# Designing a nanobody against a Pandoraea AbrB family regulator

The target was an AbrB family transcriptional regulator from Pandoraea, or possibly one domain of it. The site combined strands and their neighboring loops with a helical face.

Target sequence: MMAVRSLSNTGDFMSSLKFVHRGCAVDIEIRARTMLWDITIEITPFDGVELITPFGPRKLKWPRTQEFAVLQNALVDEVCEAIDRRLVGG

Starting nanobody (VHH): QVQLVESGGGLVQPGGSLRLSCVDSRSNSSYYLNNWYRQAPGKERELVAALQPGGSTAYADSVKGRFTISRDNAKNTVYLQMRDLKPEDTAVYYCNLQGRLFSDDGPWGQGTQVTVSS

The two are predicted to dock like this:
């Protein structure tokens, strides 16, 4: 199940995106700052899912040079790709 | 190994101008998001300007209209043109290359000191 929140571009915009990819729960929080997106990513494998290297919590700062939808799509793609690369069986 | 070299800082009076340069001798910085950060004593490092490979830019509100980020592809050099400098612009300025959203950034350079004082 995925929950997406989007607000107009003033003040403390915050969005939370949750989904499951190949047995891993992904929780992404994106907070708008003046020039940056503050991004927090947590990836938790469910039982029976083995990763070559476990994920630790990730915090990123990314300049706001692009629209939010472009950032969100790229981030989802990169997280899914990272999970795919770390699954046992590769 | 990636090595970023900042230059062009100095002492300047309020209202003056400086142009900072950032050169990476080992990579083609045109493929990266090119950032300028600054850090004043006792403060956290803050983003000042960013330039995407496609030419899109972002600026801190405090420097809009006064600072311009640009790139000379032939020289593999990113510039920060600073005009109408103010005492609050005093800081060490760092350039930074940023490649992928989920990946860690490369190392930081030593920075270049900008001091705006009468």
């Amino acid at each position: 199940m995925m929950a997406v929140r989007s607000l107009s571009n003033t003040g403390d915009f915050m969005s939370s995106l949750k989904f499951v990819h190949r047995g891993c729960a992904v929780d992404i929080e994106i907070r708008a700052r003046t020039m940056l997106w503050d991004i927090t990513i947590e990836i938790t494998p469910f039982d029976g899912v083995e990763l070559i290297t476990p994920f630790g919590p990730r915090k990123l700062k990314w300049p706001r040079t692009q629209e939010f939808a472009v950032l969100q799509n790229a981030l989802v793609d990169e997280v899914c790709e990272a999970i795919d690369r770390r699954l046992v069986g590769g | 190994q990636v090595q970023l070299v900042e230059s062009g800082g100095g002492l300047v009076q309020p209202g003056g101008s400086l142009r900072l340069s950032c050169v990476d001798s080992r990579s083609n910085s045109s493929y990266y998001l090119n950032n300028w950060y600054r850090q004043a004593p006792g403060k956290e490092r803050e983003l000042v300007a960013a330039l995407q490979p496609g030419g899109s830019t972002a600026y801190a509100d405090s420097v809009k209209g006064r600072f311009t980020i640009s790139r000379d592809n032939a020289k593999n050099t990113v510039y920060l043109q600073m005009r109408d400098l103010k005492p609050e612009d005093t800081a060490v300025y760092y350039c930074n290359l940023q490649g992928r959203l989920f990946s860690d950034d490369g190392p930081w350079g030593q920075g270049t000191q900008v001091t705006v004082s009468s």

All structures and binding effects here were computed, not measured. Numbering runs sequentially along each chain rather than following an antibody scheme. Each trial modified the best design so far, called the template, and was compared with it. The starting nanobody had no reliable modelled binding pose.

## The three CDR loops

Trial 1 made the change Tyr59→His in CDR2, and predicted affinity stayed about level. Neither aromatic side chain gave a dependable pose, so there were no contacts to compare. The starting design remained the template.

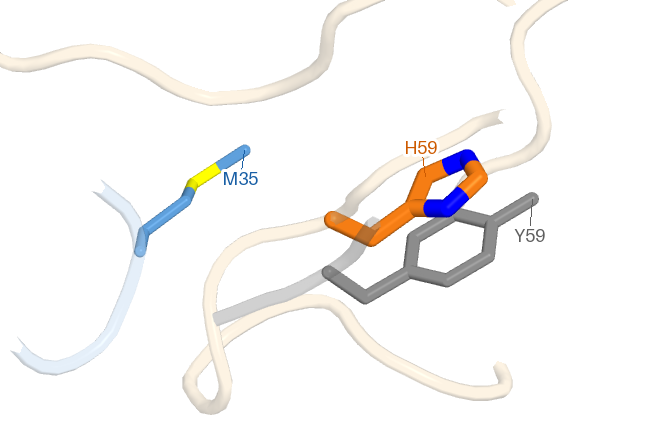
Binder Tyr59→His near target Met35, with the old side chain gray, the new one orange and target residues blue. Each close-up shows one of several predicted models, with close polar atoms joined by dashes; a bond that most other predictions lack is treated as absent in the text.

Trial 2 combined Leu33→Tyr in CDR1, Gly54→Asp in CDR2 and Leu101→Pro in CDR3, for a predicted gain. A defined pose emerged. Tyr33 lay against target Trp62, Pro63 and Thr65 and hydrogen-bonded to the Pro63 backbone, while Asp54 hydrogen-bonded to target Gln66. Pro101 nestled against target Leu60, Trp62 and Glu78, with a backbone hydrogen bond to Arg58. Aromatic and proline rings pack well together, which may have helped, but no single change could be credited. All three were carried forward.

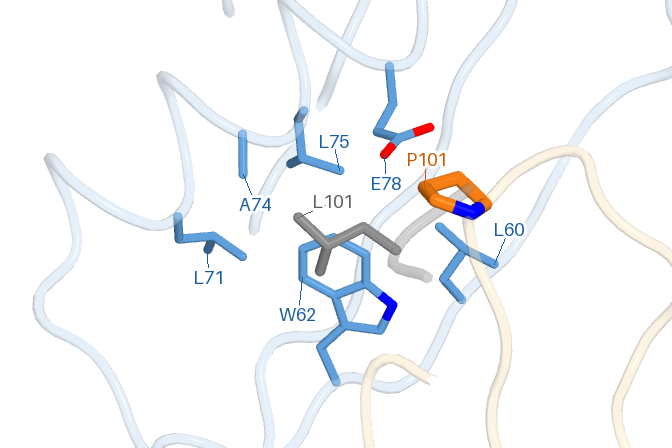
Binder Leu101→Pro among target Leu60, Trp62, Leu75 and Glu78.

Trial 3 introduced Asn28→Ile in CDR1 with Gln52→Ser and Ala58→Ile in CDR2, a set predicted to be tolerated without benefit. Position 28 stayed off the target. Ser52 still touched target Thr65 but lacked the glutamine's hydrogen bonds to Thr65 and Gln66. Ile58 pressed against target Met35, Arg64 and Thr65, which alanine had only grazed. Gains and losses may have cancelled, or each may have mattered little. None was kept.

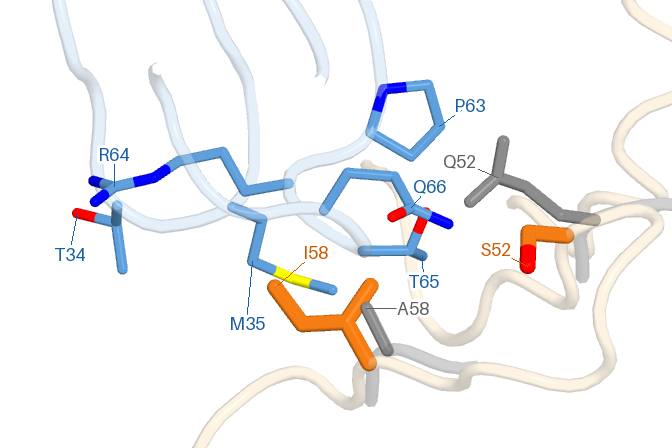
Binder Ala58→Ile and Gln52→Ser beside target Met35, Arg64, Thr65 and Gln66.

In trial 4, Gly106→Asn in CDR3 produced a large predicted gain. Glycine had made no lasting contact, and asparagine only brushed target Arg58, but the salt bridge to that arginine moved from binder Asp105 to Asp104. So small a contact difference hardly explained the result. Replacing a flexible glycine may have settled the loop into a better shape. This design became the template.

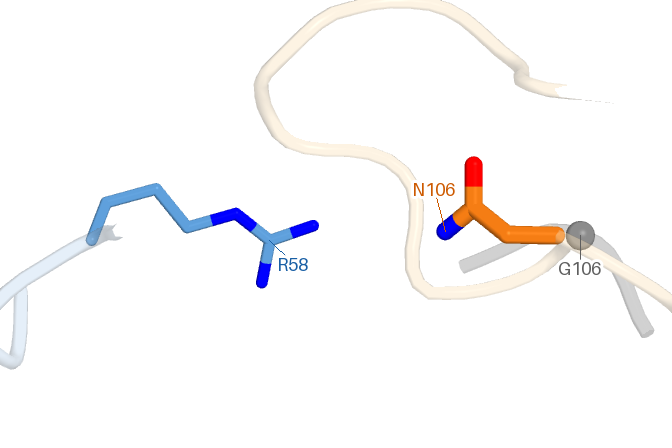
Binder Gly106→Asn near target Arg58.

## Around target Pro63 and the CDR3 patch

Trial 5 tested Asn35→His in CDR1, and predicted affinity fell sharply. Asparagine had sat just within reach of target Pro63, and with histidine no reliable pose remained. The larger, rigid ring may have crowded the approach to that proline. Asn35 was retained.

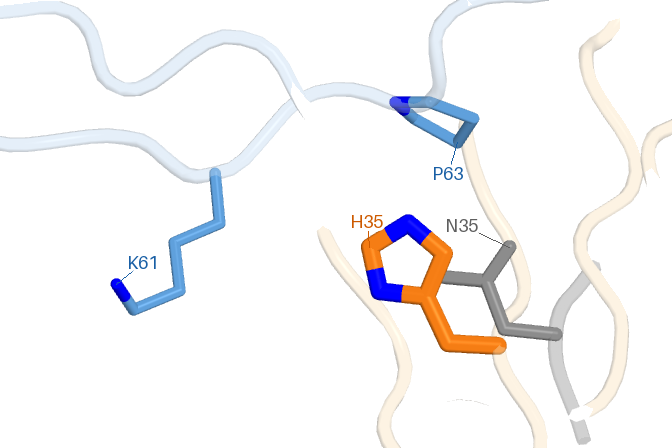
Binder Asn35→His near target Lys61 and Pro63.

Trial 6 tried Ala58→Ile alone, with little change in predicted affinity. Alanine had rested on target Thr65, whereas isoleucine also reached Met35 and Arg64, and binder Ala60 gained contact with Met35. Extra hydrophobic bulk apparently fitted at this edge without adding much, so the template stood.

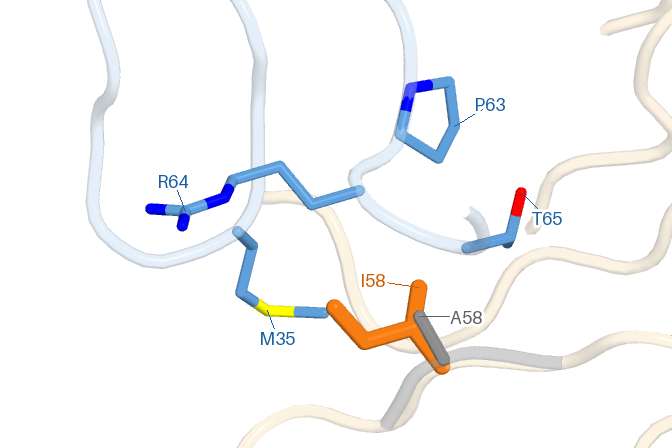
Binder Ala58→Ile beside target Met35, Pro63, Arg64 and Thr65.

With Pro101→Gly, trial 7 was predicted to bind far more weakly and was discarded. The pose became uncertain once the ring that packed against target Leu60, Trp62 and Glu78 was gone. Proline both supplies nonpolar surface and restrains the backbone, and glycine does neither. The restraint may have mattered particularly, since the starting design, with leucine here, also lacked a clear pose.

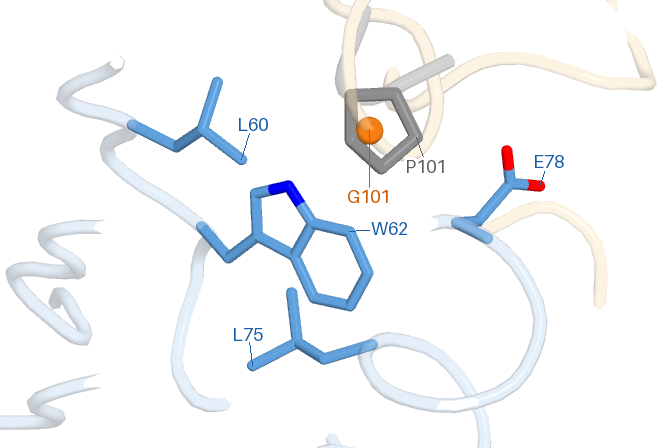
Binder Pro101→Gly among target Leu60, Trp62, Leu75 and Glu78.

Trial 8 shortened the next residue with Phe102→Val, at a large predicted loss. Phenylalanine had occupied a mostly hydrophobic pocket formed by target Ile41, Ile43, Phe55, Arg58, Val79 and Ala82. Valine gave no dependable pose, probably because it was too short to fill that space. Phe102 stayed.

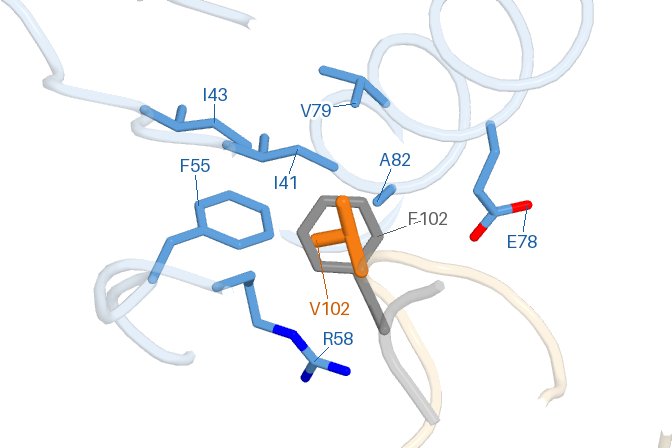
Binder Phe102→Val amid target Ile41, Ile43, Phe55, Arg58, Val79 and Ala82.

## Polar and nonpolar contacts across the site

Trial 9, Ser56→Gly in CDR2, was predicted to be roughly neutral. Serine's hydrogen bond to target Gln66 disappeared, as did the one from binder Asp54, and glycine only skimmed Thr65. These bonds seemed dispensable, perhaps because water could satisfy the same groups. The template was unchanged.

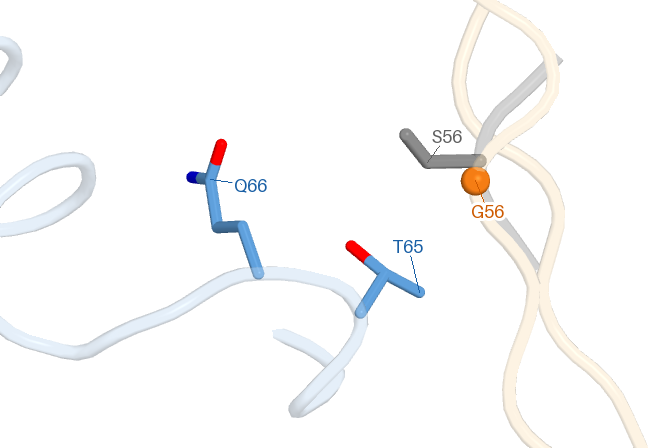
Binder Ser56→Gly near target Thr65 and Gln66.

Predicted affinity also held steady in trial 10, with Arg100→Ser in CDR3. Arginine had formed salt bridges with target Glu78 and Glu81 while lying near the positively charged Arg85. Serine made only faint contact with Glu78. Relief from that repulsion may have offset the lost bridges, or the whole charged cluster may have contributed little. Arg100 remained.

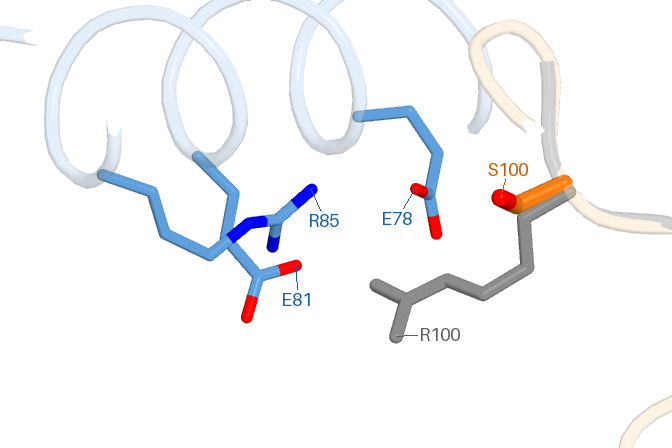
Binder Arg100→Ser near target Glu78, Glu81 and Arg85.

Trial 11 brought together Asn35→Glu, Ala50→Phe in CDR2 and Phe102→Arg, and was predicted to be severely damaging. No trustworthy pose survived. Asn35 and Ala50 had both bordered target Pro63, where larger residues might not fit. Arg102 would have put a positive charge into the hydrophobic pocket, beside target Arg58. Any of these could have been responsible, and all were dropped.

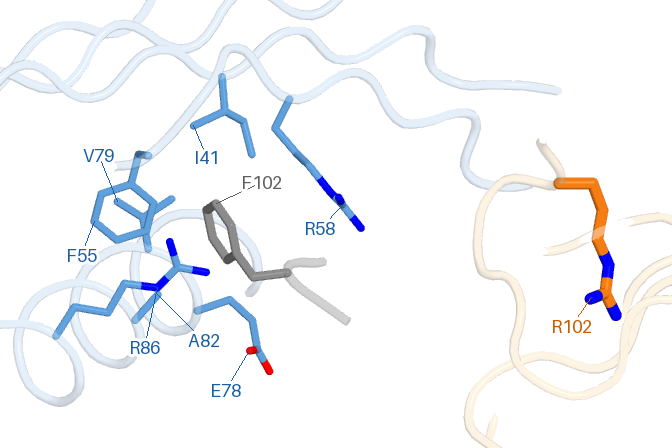
Binder Phe102→Arg, laid onto the template's pose, near target Ile41, Phe55, Arg58, Val79 and Arg86.

Trial 12 reversed a charge with Arg100→Asp, yet predicted affinity scarcely moved. The salt bridges were lost, and aspartate sat near the like-charged target Glu78. Taken with the serine result, this suggested that charge at position 100 counted for little, possibly because solvent screened it. The change was not adopted.

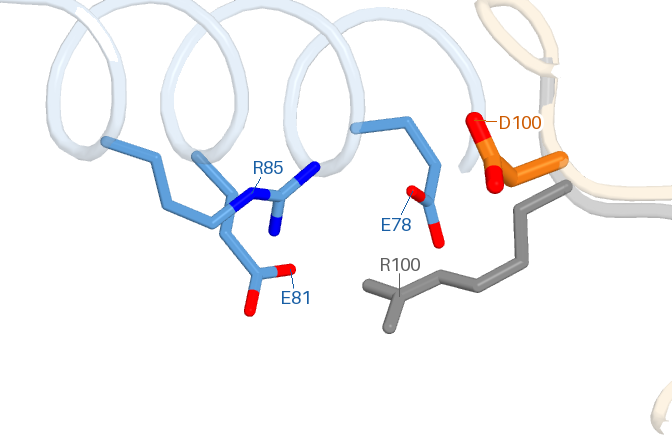
Binder Arg100→Asp near target Glu78, Glu81 and Arg85.

For trial 13, Tyr33→Arg, Gln52→Phe and Ser103→Asp in CDR3 together caused a steep predicted loss and left no clear pose. Tyr33 had covered target Trp62, Pro63 and Thr65, Gln52 had hydrogen-bonded to Thr65 and Gln66, and Ser103 had made a backbone hydrogen bond with Arg58. Losing the tyrosine ring was a plausible cause, but the new bulk at 52 or charge at 103 could also have contributed. The set was rejected.

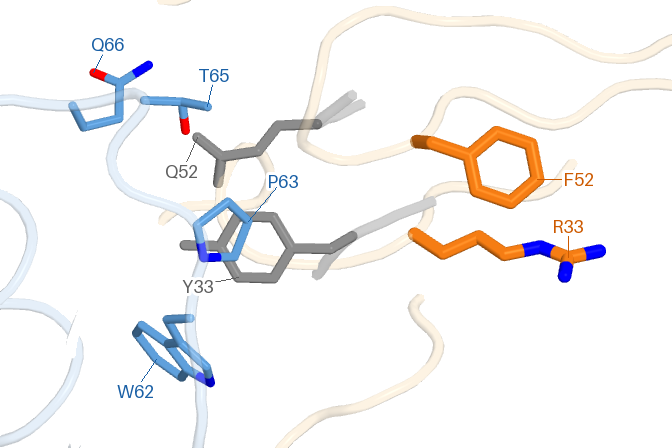
Binder Tyr33→Arg and Gln52→Phe beside target Trp62, Pro63, Thr65 and Gln66.

Trial 14 made three CDR2 changes, Ala50→Ile, Ser56→Ala and Tyr59→Leu, and the variant was predicted to bind much more weakly. Its pose was unresolved, and it was set aside. Ser56 had already proved replaceable by glycine, and Tyr59 had only grazed target Met35. Crowding where Ala50 met target Pro63 was therefore a reasonable suspect, although that position was never changed alone.

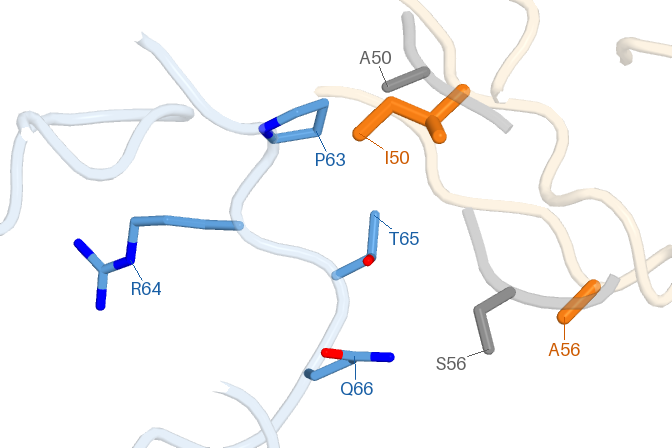
Binder Ala50→Ile and Ser56→Ala along target Pro63, Arg64, Thr65 and Gln66.

## The hydrophobic pocket and its neighbors

Trial 15 tested Phe102→Leu, and predicted affinity fell, though less than with valine. Leucine preserved the pose and most pocket contacts but no longer reached target Ile43. New hydrogen bonds, from its backbone to target Arg58 and from binder Tyr33 to Thr65, did not compensate, nor did added packing of binder Pro101 on Leu75. The order of phenylalanine, leucine, then valine suggested that the pocket rewarded being filled. Phenylalanine was kept.

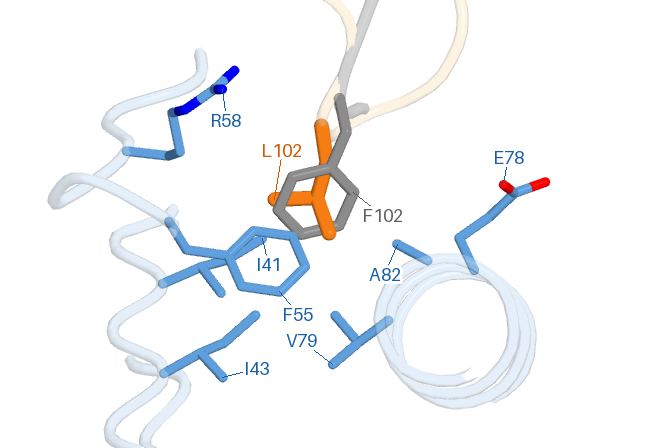
Binder Phe102→Leu amid target Ile41, Ile43, Phe55, Arg58, Val79 and Ala82.

A large predicted loss followed Ser56→Asp, Tyr59→Phe and Pro101→Gly in trial 16. Again there was no reliable pose to show Pro101's former neighbors, target Leu60, Trp62 and Glu78, being covered. Pro101→Gly had done comparable damage alone, so this revealed little about the two CDR2 changes. None was carried forward.

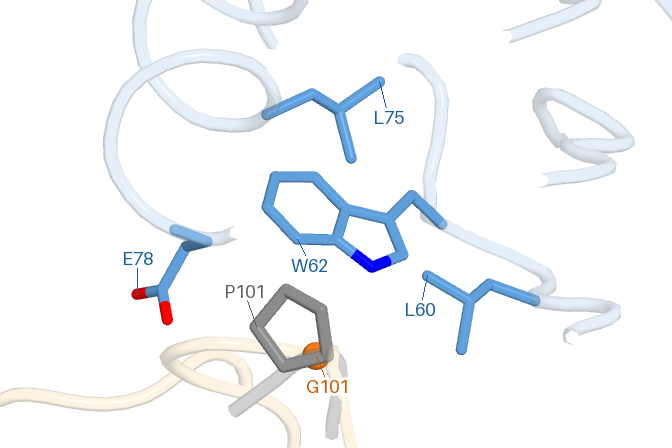
Binder Pro101→Gly beside target Leu60, Trp62, Leu75 and Glu78.

## CDR2 and the polar rim

In trial 17, Pro53→Arg in CDR2 was predicted to be advantageous. Neither residue made steady contact with the target. Nearby, binder Ser56 switched its hydrogen bond from target Gln66 to Thr65 and packed against that threonine, while binder Gln52 lost its bond to Thr65. Removing the proline may have let the loop sit more comfortably, though the contacts did not establish a cause. This became the new template.

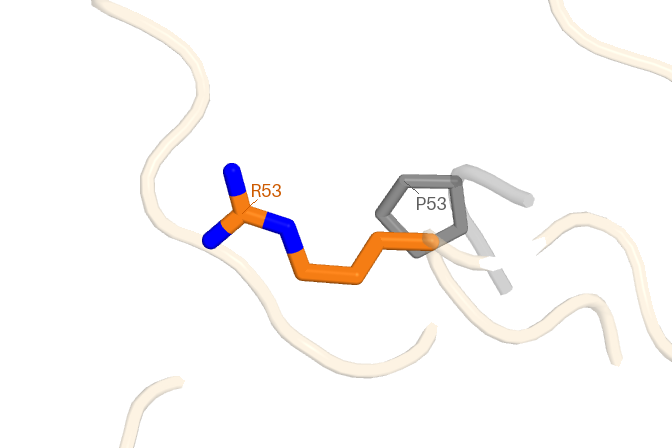
Binder Pro53→Arg, with no target residue close enough to be drawn.

Trial 18 isolated Gln52→Ser, which left predicted affinity essentially unchanged. Glutamine had packed against target Thr65 and Gln66, and serine hardly reached them. Meanwhile, binder Tyr33 gained a hydrogen bond to Gln66, and Ser56 gained one to the Thr65 backbone. This polar edge seemed able to trade partners freely. Gln52 stayed.

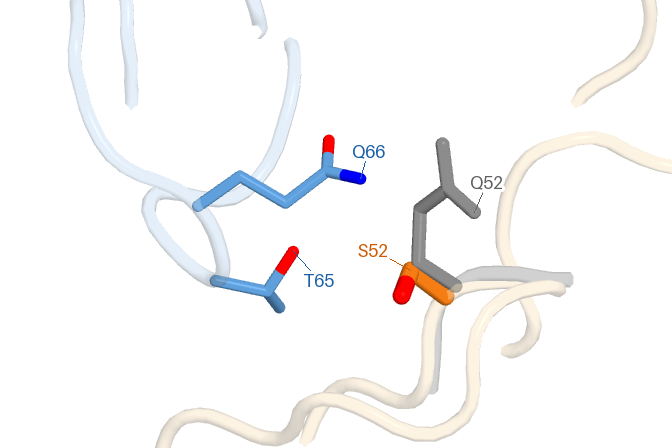
Binder Gln52→Ser near target Thr65 and Gln66.

Trial 19 combined Asn34→Lys in CDR1 with Ser56→Gly and Arg100→Gly, and predicted affinity dropped heavily. Position 34 remained out of contact, Gly56 lost the hydrogen bond to target Thr65, and Gly100 lost the salt bridges to Glu78 and Glu81. Binder Tyr32 also came away from target Trp62 and Glu78, although a few contacts formed elsewhere. Removing the side-chain interactions at 56 and 100 had been tolerated separately on an earlier template, so a loosened CDR3 or a disturbance from Lys34 seemed likelier causes. The variant was dropped.

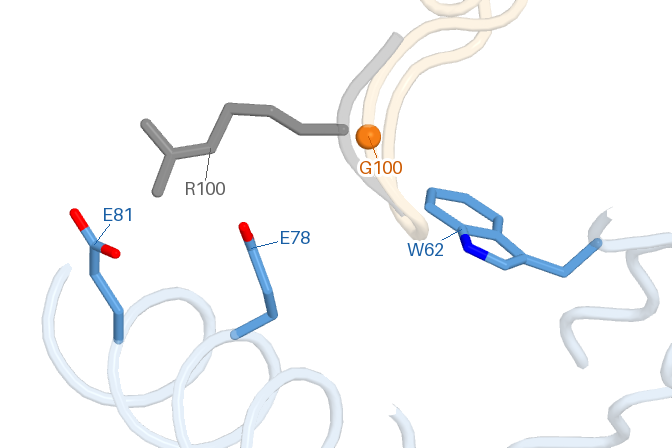
Binder Arg100→Gly near target Trp62, Glu78 and Glu81.

## The resulting interface

The best design came from trial 17 and carried Leu33→Tyr, Pro53→Arg, Gly54→Asp, Leu101→Pro and Gly106→Asn. It had a well-defined modelled interface and was predicted to bind far more tightly than the start.

Final sequence: QVQLVESGGGLVQPGGSLRLSCVDSRSNSSYYYNNWYRQAPGKERELVAALQRDGSTAYADSVKGRFTISRDNAKNTVYLQMRDLKPEDTAVYYCNLQGRPFSDDNPWGQGTQVTVSS

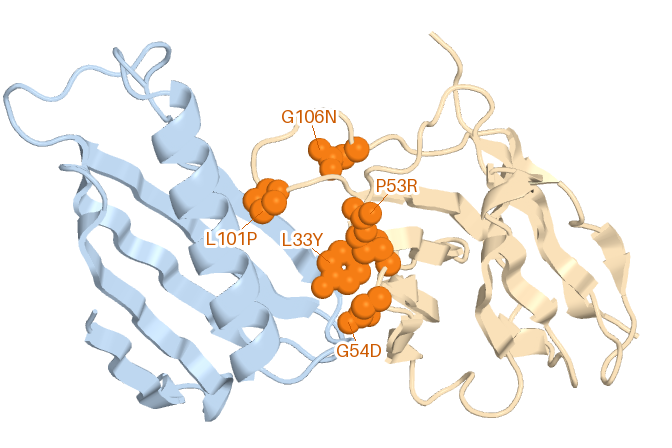
The whole final complex, with the target pale blue, the binder pale orange and side chains that differ from the start as orange spheres.

The predictions favored an interface centered on CDR3. Binder position 102 needed a large hydrophobic side chain, best phenylalanine among those tried, in the pocket lined by target Ile41, Ile43, Phe55, Val79 and Ala82. Position 101 suited a rigid proline against target Leu60 and Trp62. Target Arg58 was held by backbone hydrogen bonds from Pro101 and Ser103 and a salt bridge from Asp104, with asparagine preferred over glycine at 106.

Binder Tyr32 and Tyr33 supplied aromatic cover for target Trp62, while Tyr33, framework Leu47 and Ala50 surrounded Pro63, though their individual contributions were untested. Binder positions 52, 56, 58 and 100 tolerated the single changes tried, and position 53 favored arginine over proline without touching the target.

The predictions argued against shrinking Phe102, putting glycine at 101 or enlarging Asn35. Less certainly, because these came in combinations, they also discouraged charge at 102, bulk at 50 and replacing the Tyr33 ring.